User: This antibody Fv is designed against the bacterial large ribosomal subunit protein uL24. How does it sit?

Target: MELRTGDRVKVVSGKDRGKESRVAHVYPGKNKVIVEGVATAKRHTKPRGQTMQGGIVDKDMPIDASNVMIVCPSCGPTRIGHQFDMDGRKRRVCVRCGGDL

Starting design: VH: DVQLQESGPSLVKPSQTLSLTCSVTGDSVRFGGWSWIRKFPGNRLEYMGYVNYKGDAYYNPSLKSRISITRDTSKNQYYLDLNSVTTEDTATYYCANVNLDYWGQGTLVTVSA VL: DIVLTQSPATLSVTPGNSVSLSCRASQSVEEYVHWYQQKSHESPRLLIKYASELESGIPSRFSGSGSGTDFTLSINSVETEDFGMYFCQQAKNGIPTFGGGTKLEIK

This is the structural model for those sequences.
Amino acid sequence: MELRTGDRVKVVSGKDRGKESRVAHVYPGKNKVIVEGVATAKRHTKPRGQTMQGGIVDKDMPIDASNVMIVCPSCGPTRIGHQFDMDGRKRRVCVRCGGDL
Amino acid sequence: DVQLQESGPSLVKPSQTLSLTCSVTGDSVRFGGWSWIRKFPGNRLEYMGYVNYKGDAYYNPSLKSRISITRDTSKNQYYLDLNSVTTEDTATYYCANVNLDYWGQGTLVTVSA
Amino acid sequence: DIVLTQSPATLSVTPGNSVSLSCRASQSVEEYVHWYQQKSHESPRLLIKYASELESGIPSRFSGSGSGTDFTLSINSVETEDFGMYFCQQAKNGIPTFGGGTKLEIK
């Protein structure tokens, strides 16, 4: 999983195609992400305790990471490449321009 | 800390080639992407082009026949060559990373007979 | 080419007042607009990414809004250090282009 929480992404497939937002959560083992405001579903909640009522809430559901592209500041939606910095640490870069992601 | 510094002539005659150097410290030009931007008298900015980590260059179409951006990874420098200059090429020239969040201080180049 | 038109060309303001600077694109650039400040004798400084995202280290009196073709940079309670040039830049596709700039000056 190359995507990280906080990445700006564009949805490239499905009913939310074209939406851009931030990655809220990453599920690396399942190759899924939650993107804010994307794949929103209504979820019924059960009453809990004397002060809580059940109801319908909106919840952003996980989508497959292949359904989004990271957004490069310079190039827009792009693919993630990798380079090693002078300290040997791996960094994510735009495959087109080389800019940091 | 990434720092960029432009160097080169401040005066170039018409029809000559303007050649500038950007020296980079705090990162290697072998990584990332590196661009040239200029600001004309009257404060108009023009993106000129970039060279990426693969050594590929991409240029503003308005300059494509005259411009070359190259790098020397052993010196940690990258270069602008602009051929056949006219007085309309008088500008302050900046080097910057491709995401434009690190800029050099700029160097004024005057094209005059 | 995508043309960015900034207005007004010059904006005079008394420190403490708020201002809005306009950037209009010739075609939709979605949210791919960045804003820069350039003070006299300095290099451009990135202020806002993606129309509305404040760059780290930039005072919160700066904010951005807009999408598509119409974008606004707002400065709440202008300080004397804010005077200078402001540029918008599109990053949607092709070669980046800049607006013509707005000069913010003391009234």

Reply: All structures and outcomes here come from computer predictions, not measurements. Numbering runs sequentially along each chain.

The VH loops gather around the target's Q83, R91 and the stretch from V95 to D100, with CDR-H3 also reaching P73 and S74. VL covers the target's V71, P73 and P77 and faces a charged patch made of R8, K10, E20 and R22.

User: VH Y53, in CDR-H2, rests on the target's Q83 and G98 and hydrogen-bonds to the V95 backbone. Would Y53->N be a gain or a loss for binding?

Reply: A predicted loss. The candidate has no reliable docked structure, so the cause is uncertain, though asparagine may be too short to replace the ring's contacts here.

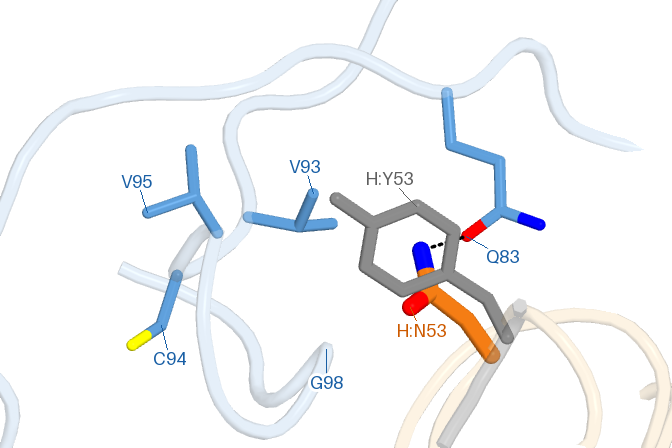
VH Y53->N near the target's Q83, V95 and G98, with the old side chain gray, the new one orange and target residues blue. Only one of the repeated predictions is pictured each time, with dashes for its possible hydrogen bonds; a bond that most other predictions lack is treated as absent in the text.

User: VH N99, in CDR-H3, lies against the target's P73 and G99 and hydrogen-bonds to S74 and the D100 backbone. VL E30, in CDR-L1, pairs with K10 but sits near the like-charged E20. With VH N99->H and VL E30->D, would the binder hold more firmly?

Reply: Yes, more firmly by prediction, and this becomes the current lead. H99 keeps asparagine's contacts, while the shorter D30 keeps the salt bridge and stands clear of E20. Less repulsion may help, but neither edit is isolated. Elsewhere, VH Y53 loses its bond to V95.

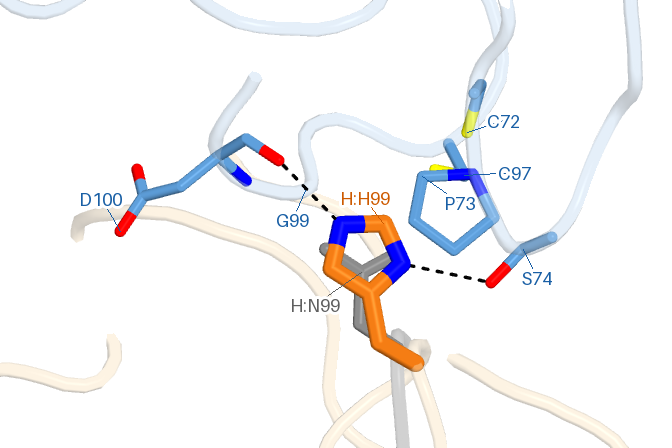
VH N99->H beside the target's P73, S74, G99 and D100.

User: VL H34 hydrogen-bonds to the target's P73 backbone, and VL Y50, in CDR-L2, covers R8, V71 and P73. Is H34->Y with Y50->N an improvement or a regression?

Reply: A large predicted regression. Y34 keeps the backbone bond, but N50 reaches only R8. Uncovering the nonpolar V71 and P73 is a plausible cost, though Y34 may share the blame.

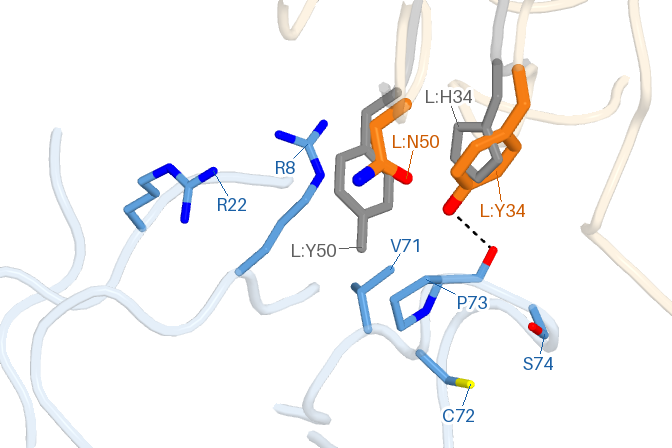
VL H34->Y and Y50->N near the target's R8, V71 and P73.

User: In the current lead, VH Y53 touches the target's Q83, V93 and G98. Would Y53->N help or hurt in this setting?

Reply: It is predicted to help, and is carried forward. N53 hydrogen-bonds to Q83 and stays against G98. With its V95 bond already gone, tyrosine perhaps has less to offer than it does in the starting design. The same edit can fare differently in different backgrounds.

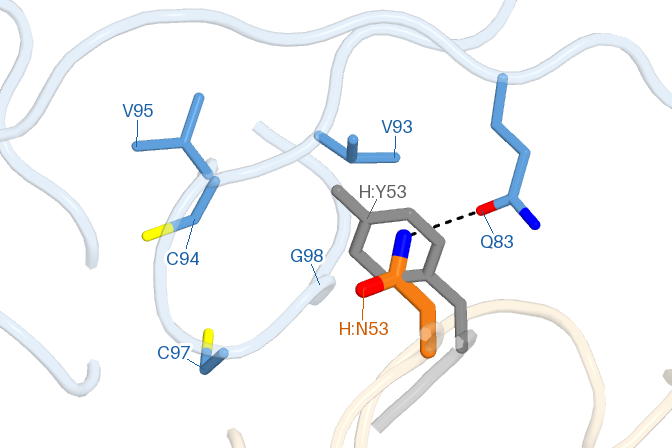
VH Y53->N near the target's Q83, V93 and G98.

User: VH G32, in CDR-H1, shares a backbone hydrogen bond with the target's G98, and VL E31 sits near the like-charged E20. Are VH G32->L and VL E31->R a gain or a loss?

Reply: A heavy predicted loss, with no dependable binding mode. Leucine may not fit where the backbones meet, but the arginine could also contribute.

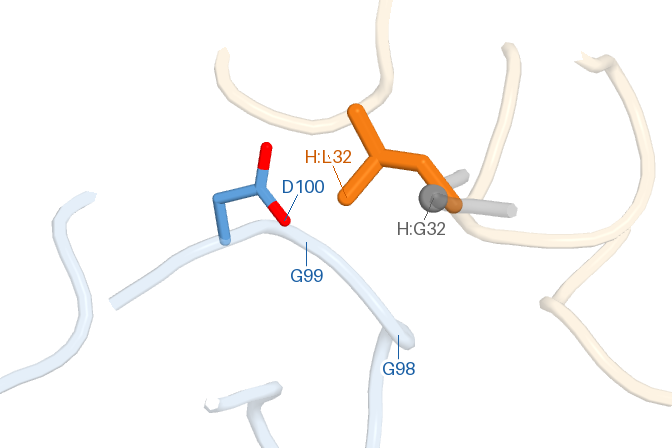
VH G32->L, overlaid on the current lead's pose, by the target's G98, G99 and D100.

User: Would VL E31->S alone, removing that charge near the target's E20, give a firmer hold?

Reply: No, the expected hold is about the same, so the current lead stays. S31 hydrogen-bonds to R8 and E20, but VL D30 now lies near E20, which may offset the benefit.

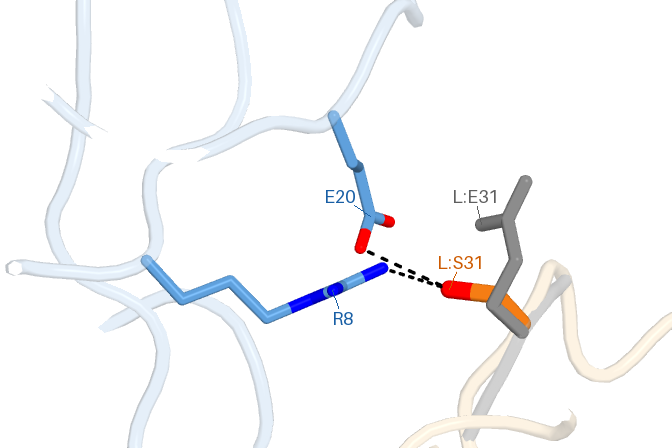
VL E31->S beside the target's R8 and E20.

User: VH F31 lies across the target's Q83, F84, D85 and R91. Is F31->N an improvement or a regression?

Reply: Neither; it is modelled as on par and is not kept. N31 hydrogen-bonds to Q83 and still touches R91, so a polar contact seems able to stand in for the ring's broader coverage.

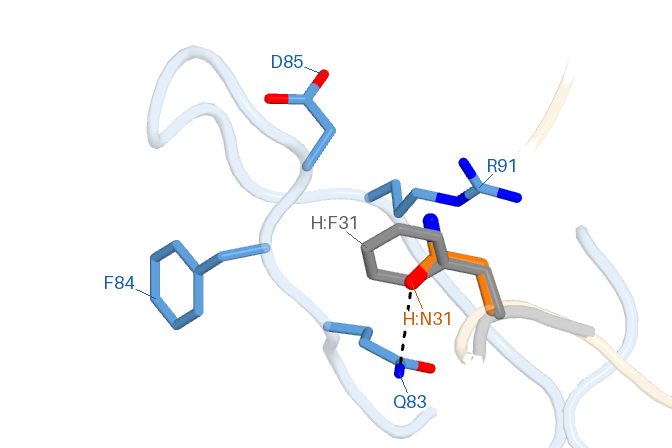
VH F31->N by the target's Q83, F84, D85 and R91.

User: VH N53 bonds to the target's Q83 and touches G98. VL Y32 bonds to E20 and rests on V71 and P77. Would VH N53->G with VL Y32->R help or hurt?

Reply: The prediction is that they hurt. G53 only grazes Q83. R32 forms a salt bridge with E20, but leaves V71 and approaches the positive K10, which loses its bridge to VL D30. Either edit could be responsible.

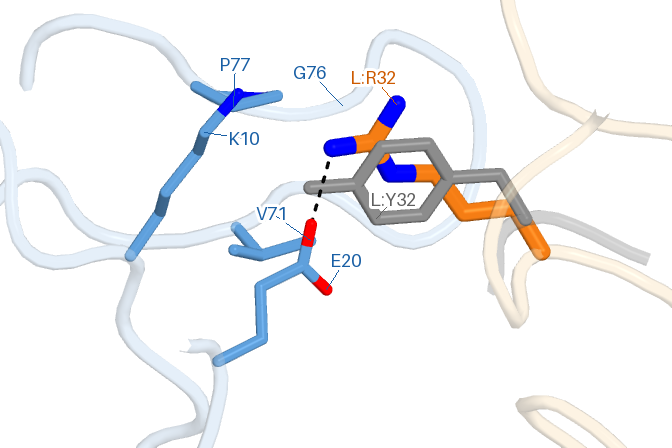
VL Y32->R among the target's K10, E20, V71 and P77.

User: VH V98, in CDR-H3, touches the target's C97 and bonds through its backbone to S74. Is V98->S a gain or a loss when combined with VH N53->R, which replaces the partner of Q83?

Reply: A large computed loss, and no trustworthy complex emerges. Arginine may crowd its site, or serine may cover C97 poorly; the two cannot be separated.

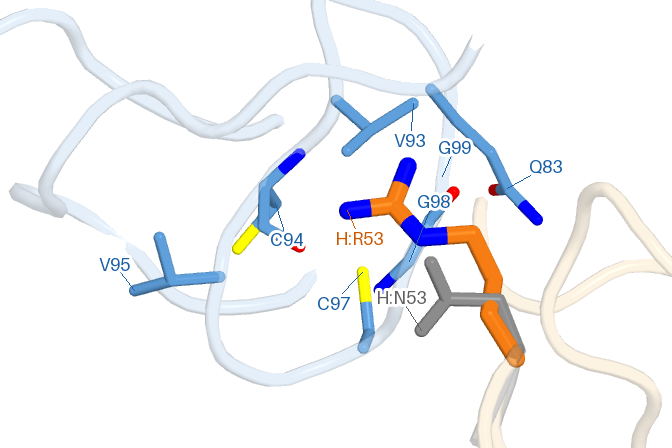
VH N53->R, overlaid on the current lead's pose, near the target's Q83, V93 and G98.

User: Would VL E31->Y, putting a ring in place of the acid near the target's E20, hold more firmly?

Reply: No, about as firmly by prediction, and the current lead is unchanged. Y31 leans on E20. With glutamate, serine and tyrosine all comparable, this position looks tolerant.

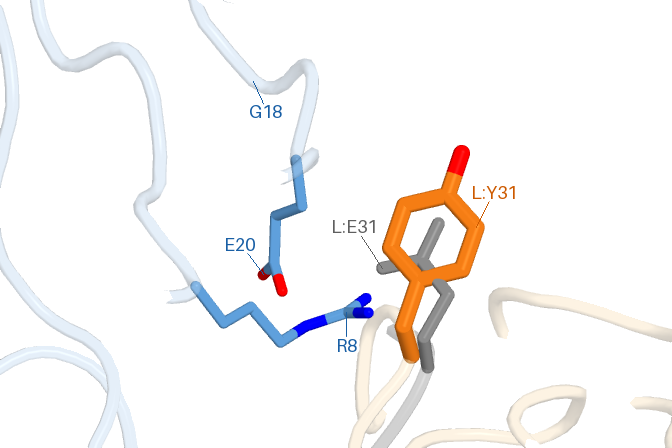
VL E31->Y near the target's R8, G18 and E20.

User: Is VH N53->S, shortening the side chain that meets the target's Q83 and G98, an improvement or a regression?

Reply: A large predicted regression. S53 merely brushes Q83, C97 and G98. Two other hydrogen bonds also go, from VH R30 to Q83 and from VH N52 to the R96 backbone, suggesting that asparagine helps seat the surrounding loops.

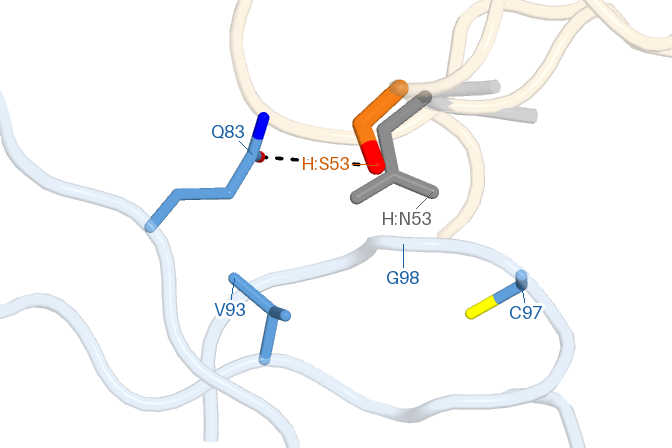
VH N53->S near the target's Q83, C97 and G98.

User: VH G32 has that backbone bond to the target's G98. Would G32->S help or hurt?

Reply: Neither, really, in the predictions, so glycine stays. S32 makes only glancing contact with R91 and C97 through G99, while VH F31 leaves R91 and VH N53 loses its bond to Q83. The contacts don't explain why this costs so little.

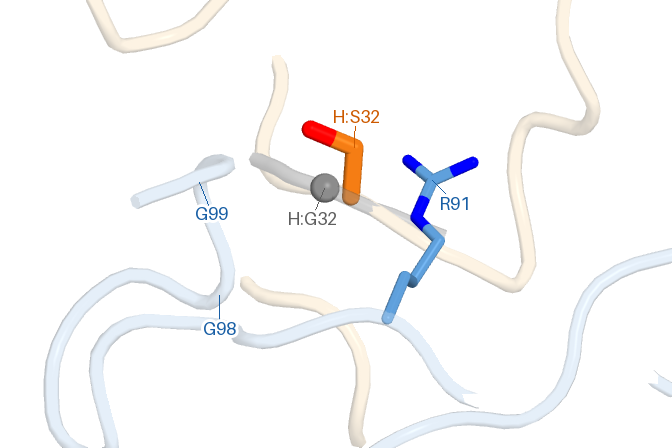
VH G32->S by the target's R91, G98 and G99.

User: VH G33 skims the target's C97, G98 and G99, while VH H99 meets P73, S74, G99 and D100. Are G33->A and H99->N a gain or a loss?

Reply: A steep predicted loss, without a credible docked structure. Alanine may crowd the target. However, this candidate also pairs N53 with N99, a combination that already fails to dock reliably in the starting background.

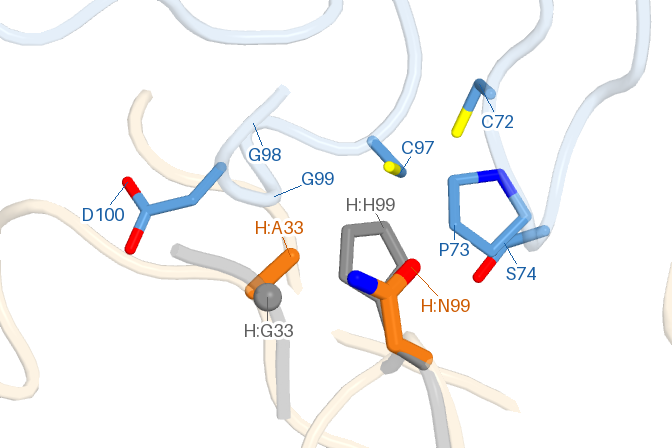
VH G33->A and H99->N, overlaid on the current lead's pose, near the target's S74 and C97 through D100.

User: With VH G33->M alone, beside the target's C97 through G99, would the binder hold more firmly?

Reply: No, far less firmly by prediction, and its placement is uncertain. This edit is isolated, and the likely explanation is that the close approach leaves no room for a long side chain.

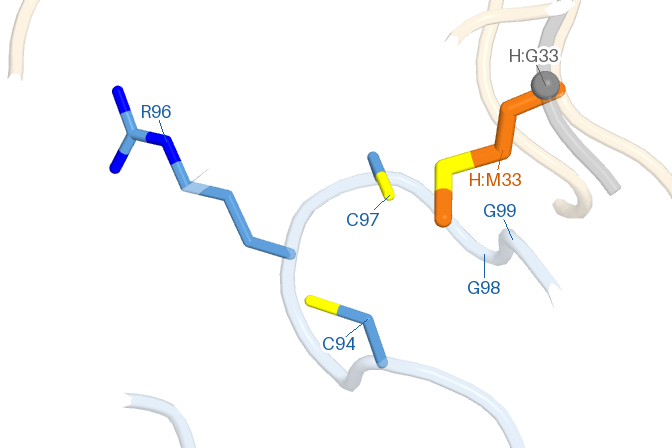
VH G33->M, overlaid on the current lead's pose, by the target's C97, G98 and G99.

User: VH N53 bonds to the target's Q83, and VH H99 to S74 and D100. Is N53->Y with H99->Q an improvement or a regression?

Reply: A large computed regression. Y53 touches Q83, V93, V95 and G98 without hydrogen bonding. Q99 keeps the D100 bond, but both it and VH V98 lose their bonds to S74. Restoring tyrosine undoes an earlier gain, and releasing S74 probably adds to the cost.

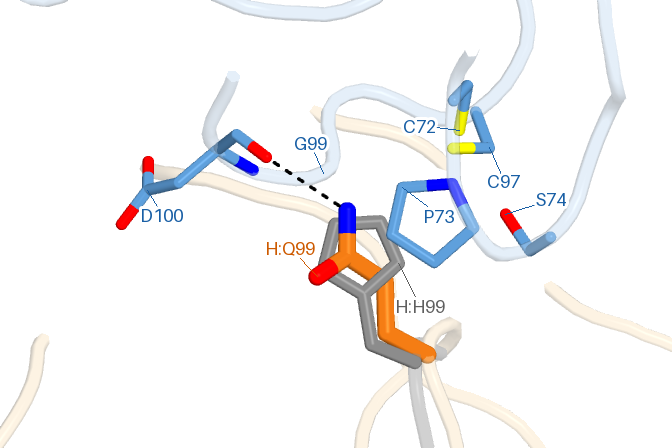
VH H99->Q beside the target's P73, S74, G99 and D100.

User: VH F31 spans the target's Q83 through D85 and R91, and VH V98 meets S74 and C97. Would F31->R with V98->Y help or hurt?

Reply: They are expected to hurt badly, and no convincing complex forms. Arginine could repel R91, or tyrosine could be too bulky beside C97, but neither is tested alone.

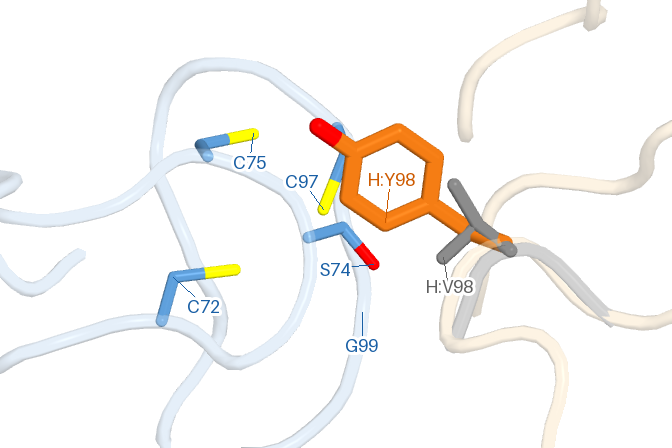
VH V98->Y, overlaid on the current lead's pose, near the target's S74, C75 and C97.

User: VL E31 sits near the target's E20, and VL Y32 contacts E20, V71 and P77. Are E31->S and Y32->I a gain or a loss?

Reply: A predicted gain, and both enter the current lead. S31 bonds to E20 through its backbone, and I32 rests on V71. New hydrogen bonds link VL Y50 to the V71 backbone and the VL A91 backbone to G76. Since E31->S alone is neutral, isoleucine probably matters, perhaps with serine's help, by letting VL settle closer.

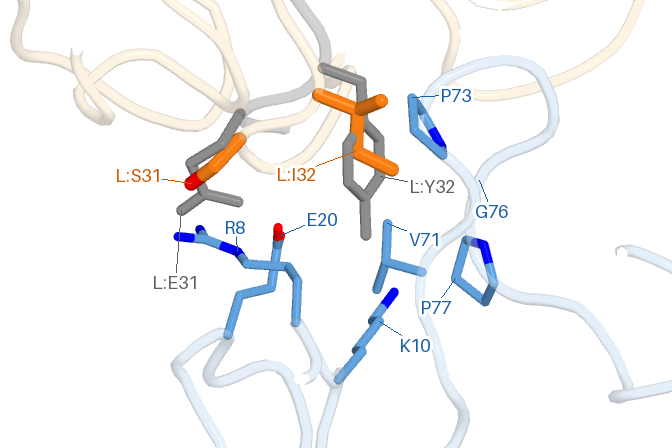
VL E31->S and Y32->I near the target's E20, V71, G76 and P77.

User: VH H99 touches the target's P73 and G99 and bonds to S74 and the D100 backbone. Would H99->K hold more firmly?

Reply: No, less firmly by prediction, so histidine stays. K99 retains only the P73 contact, and the salt bridges from VH D27 to R91 and VL E53 to R22 disappear. Flexible lysine seems unable to reproduce histidine's hydrogen-bond geometry, even with an acidic residue nearby.

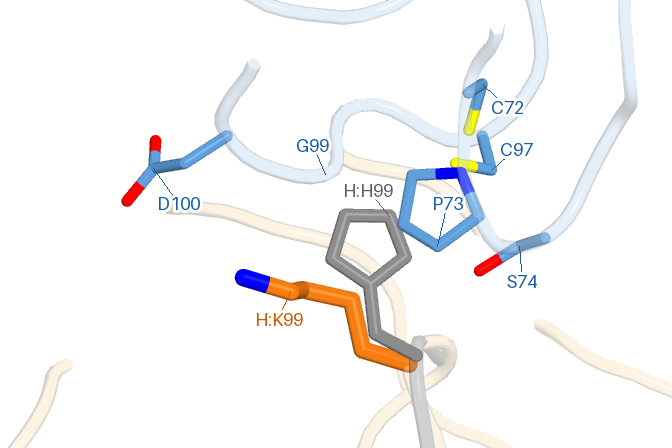
VH H99->K beside the target's P73, S74, G99 and D100.

User: Which design comes out best, and what does this target want?

Reply: The best carries VH Y53->N and N99->H with VL E30->D, E31->S and Y32->I. It has a confidently modelled interface and is predicted to bind far better than the start.

Final design: VH: DVQLQESGPSLVKPSQTLSLTCSVTGDSVRFGGWSWIRKFPGNRLEYMGYVNNKGDAYYNPSLKSRISITRDTSKNQYYLDLNSVTTEDTATYYCANVHLDYWGQGTLVTVSA VL: DIVLTQSPATLSVTPGNSVSLSCRASQSVDSIVHWYQQKSHESPRLLIKYASELESGIPSRFSGSGSGTDFTLSINSVETEDFGMYFCQQAKNGIPTFGGGTKLEIK

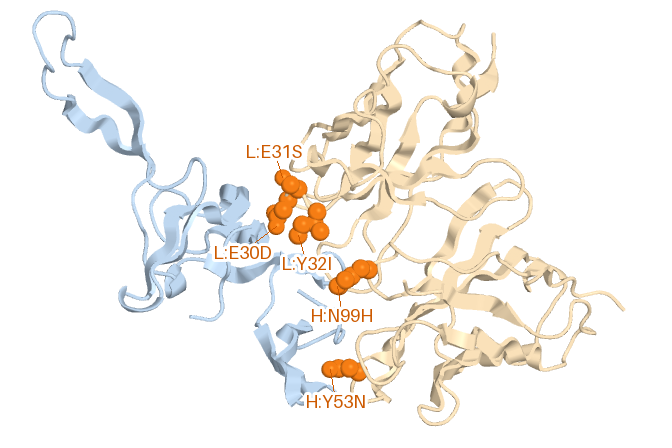
The whole final complex, with the target pale blue, the binder pale orange and side chains that differ from the start as orange spheres.

The predictions favor a close fit along the target's C97 through D100: glycine at VH 33, a small residue at VH 32, and valine retained at VH 98. They favor histidine at VH 99, bonding to S74 and D100, and in that background asparagine at VH 53 facing Q83.

In VL, they favor nonpolar cover for the target's V71 and P73 from I32 and Y50. Acidic residues at VH 27, VL 30 and VL 53 meet the target's R91, K10 and R22, while VH 31 and VL 31 allow some variety.

The edits to avoid, by these predictions, are bulk at VH 33, serine at VH 53 and lysine at VH 99. Bulk at VH 32 or VH 98, glutamine at VH 99, arginine at VL 32 and removal of the VL Y50 ring are also suspect, though each appears only alongside another edit.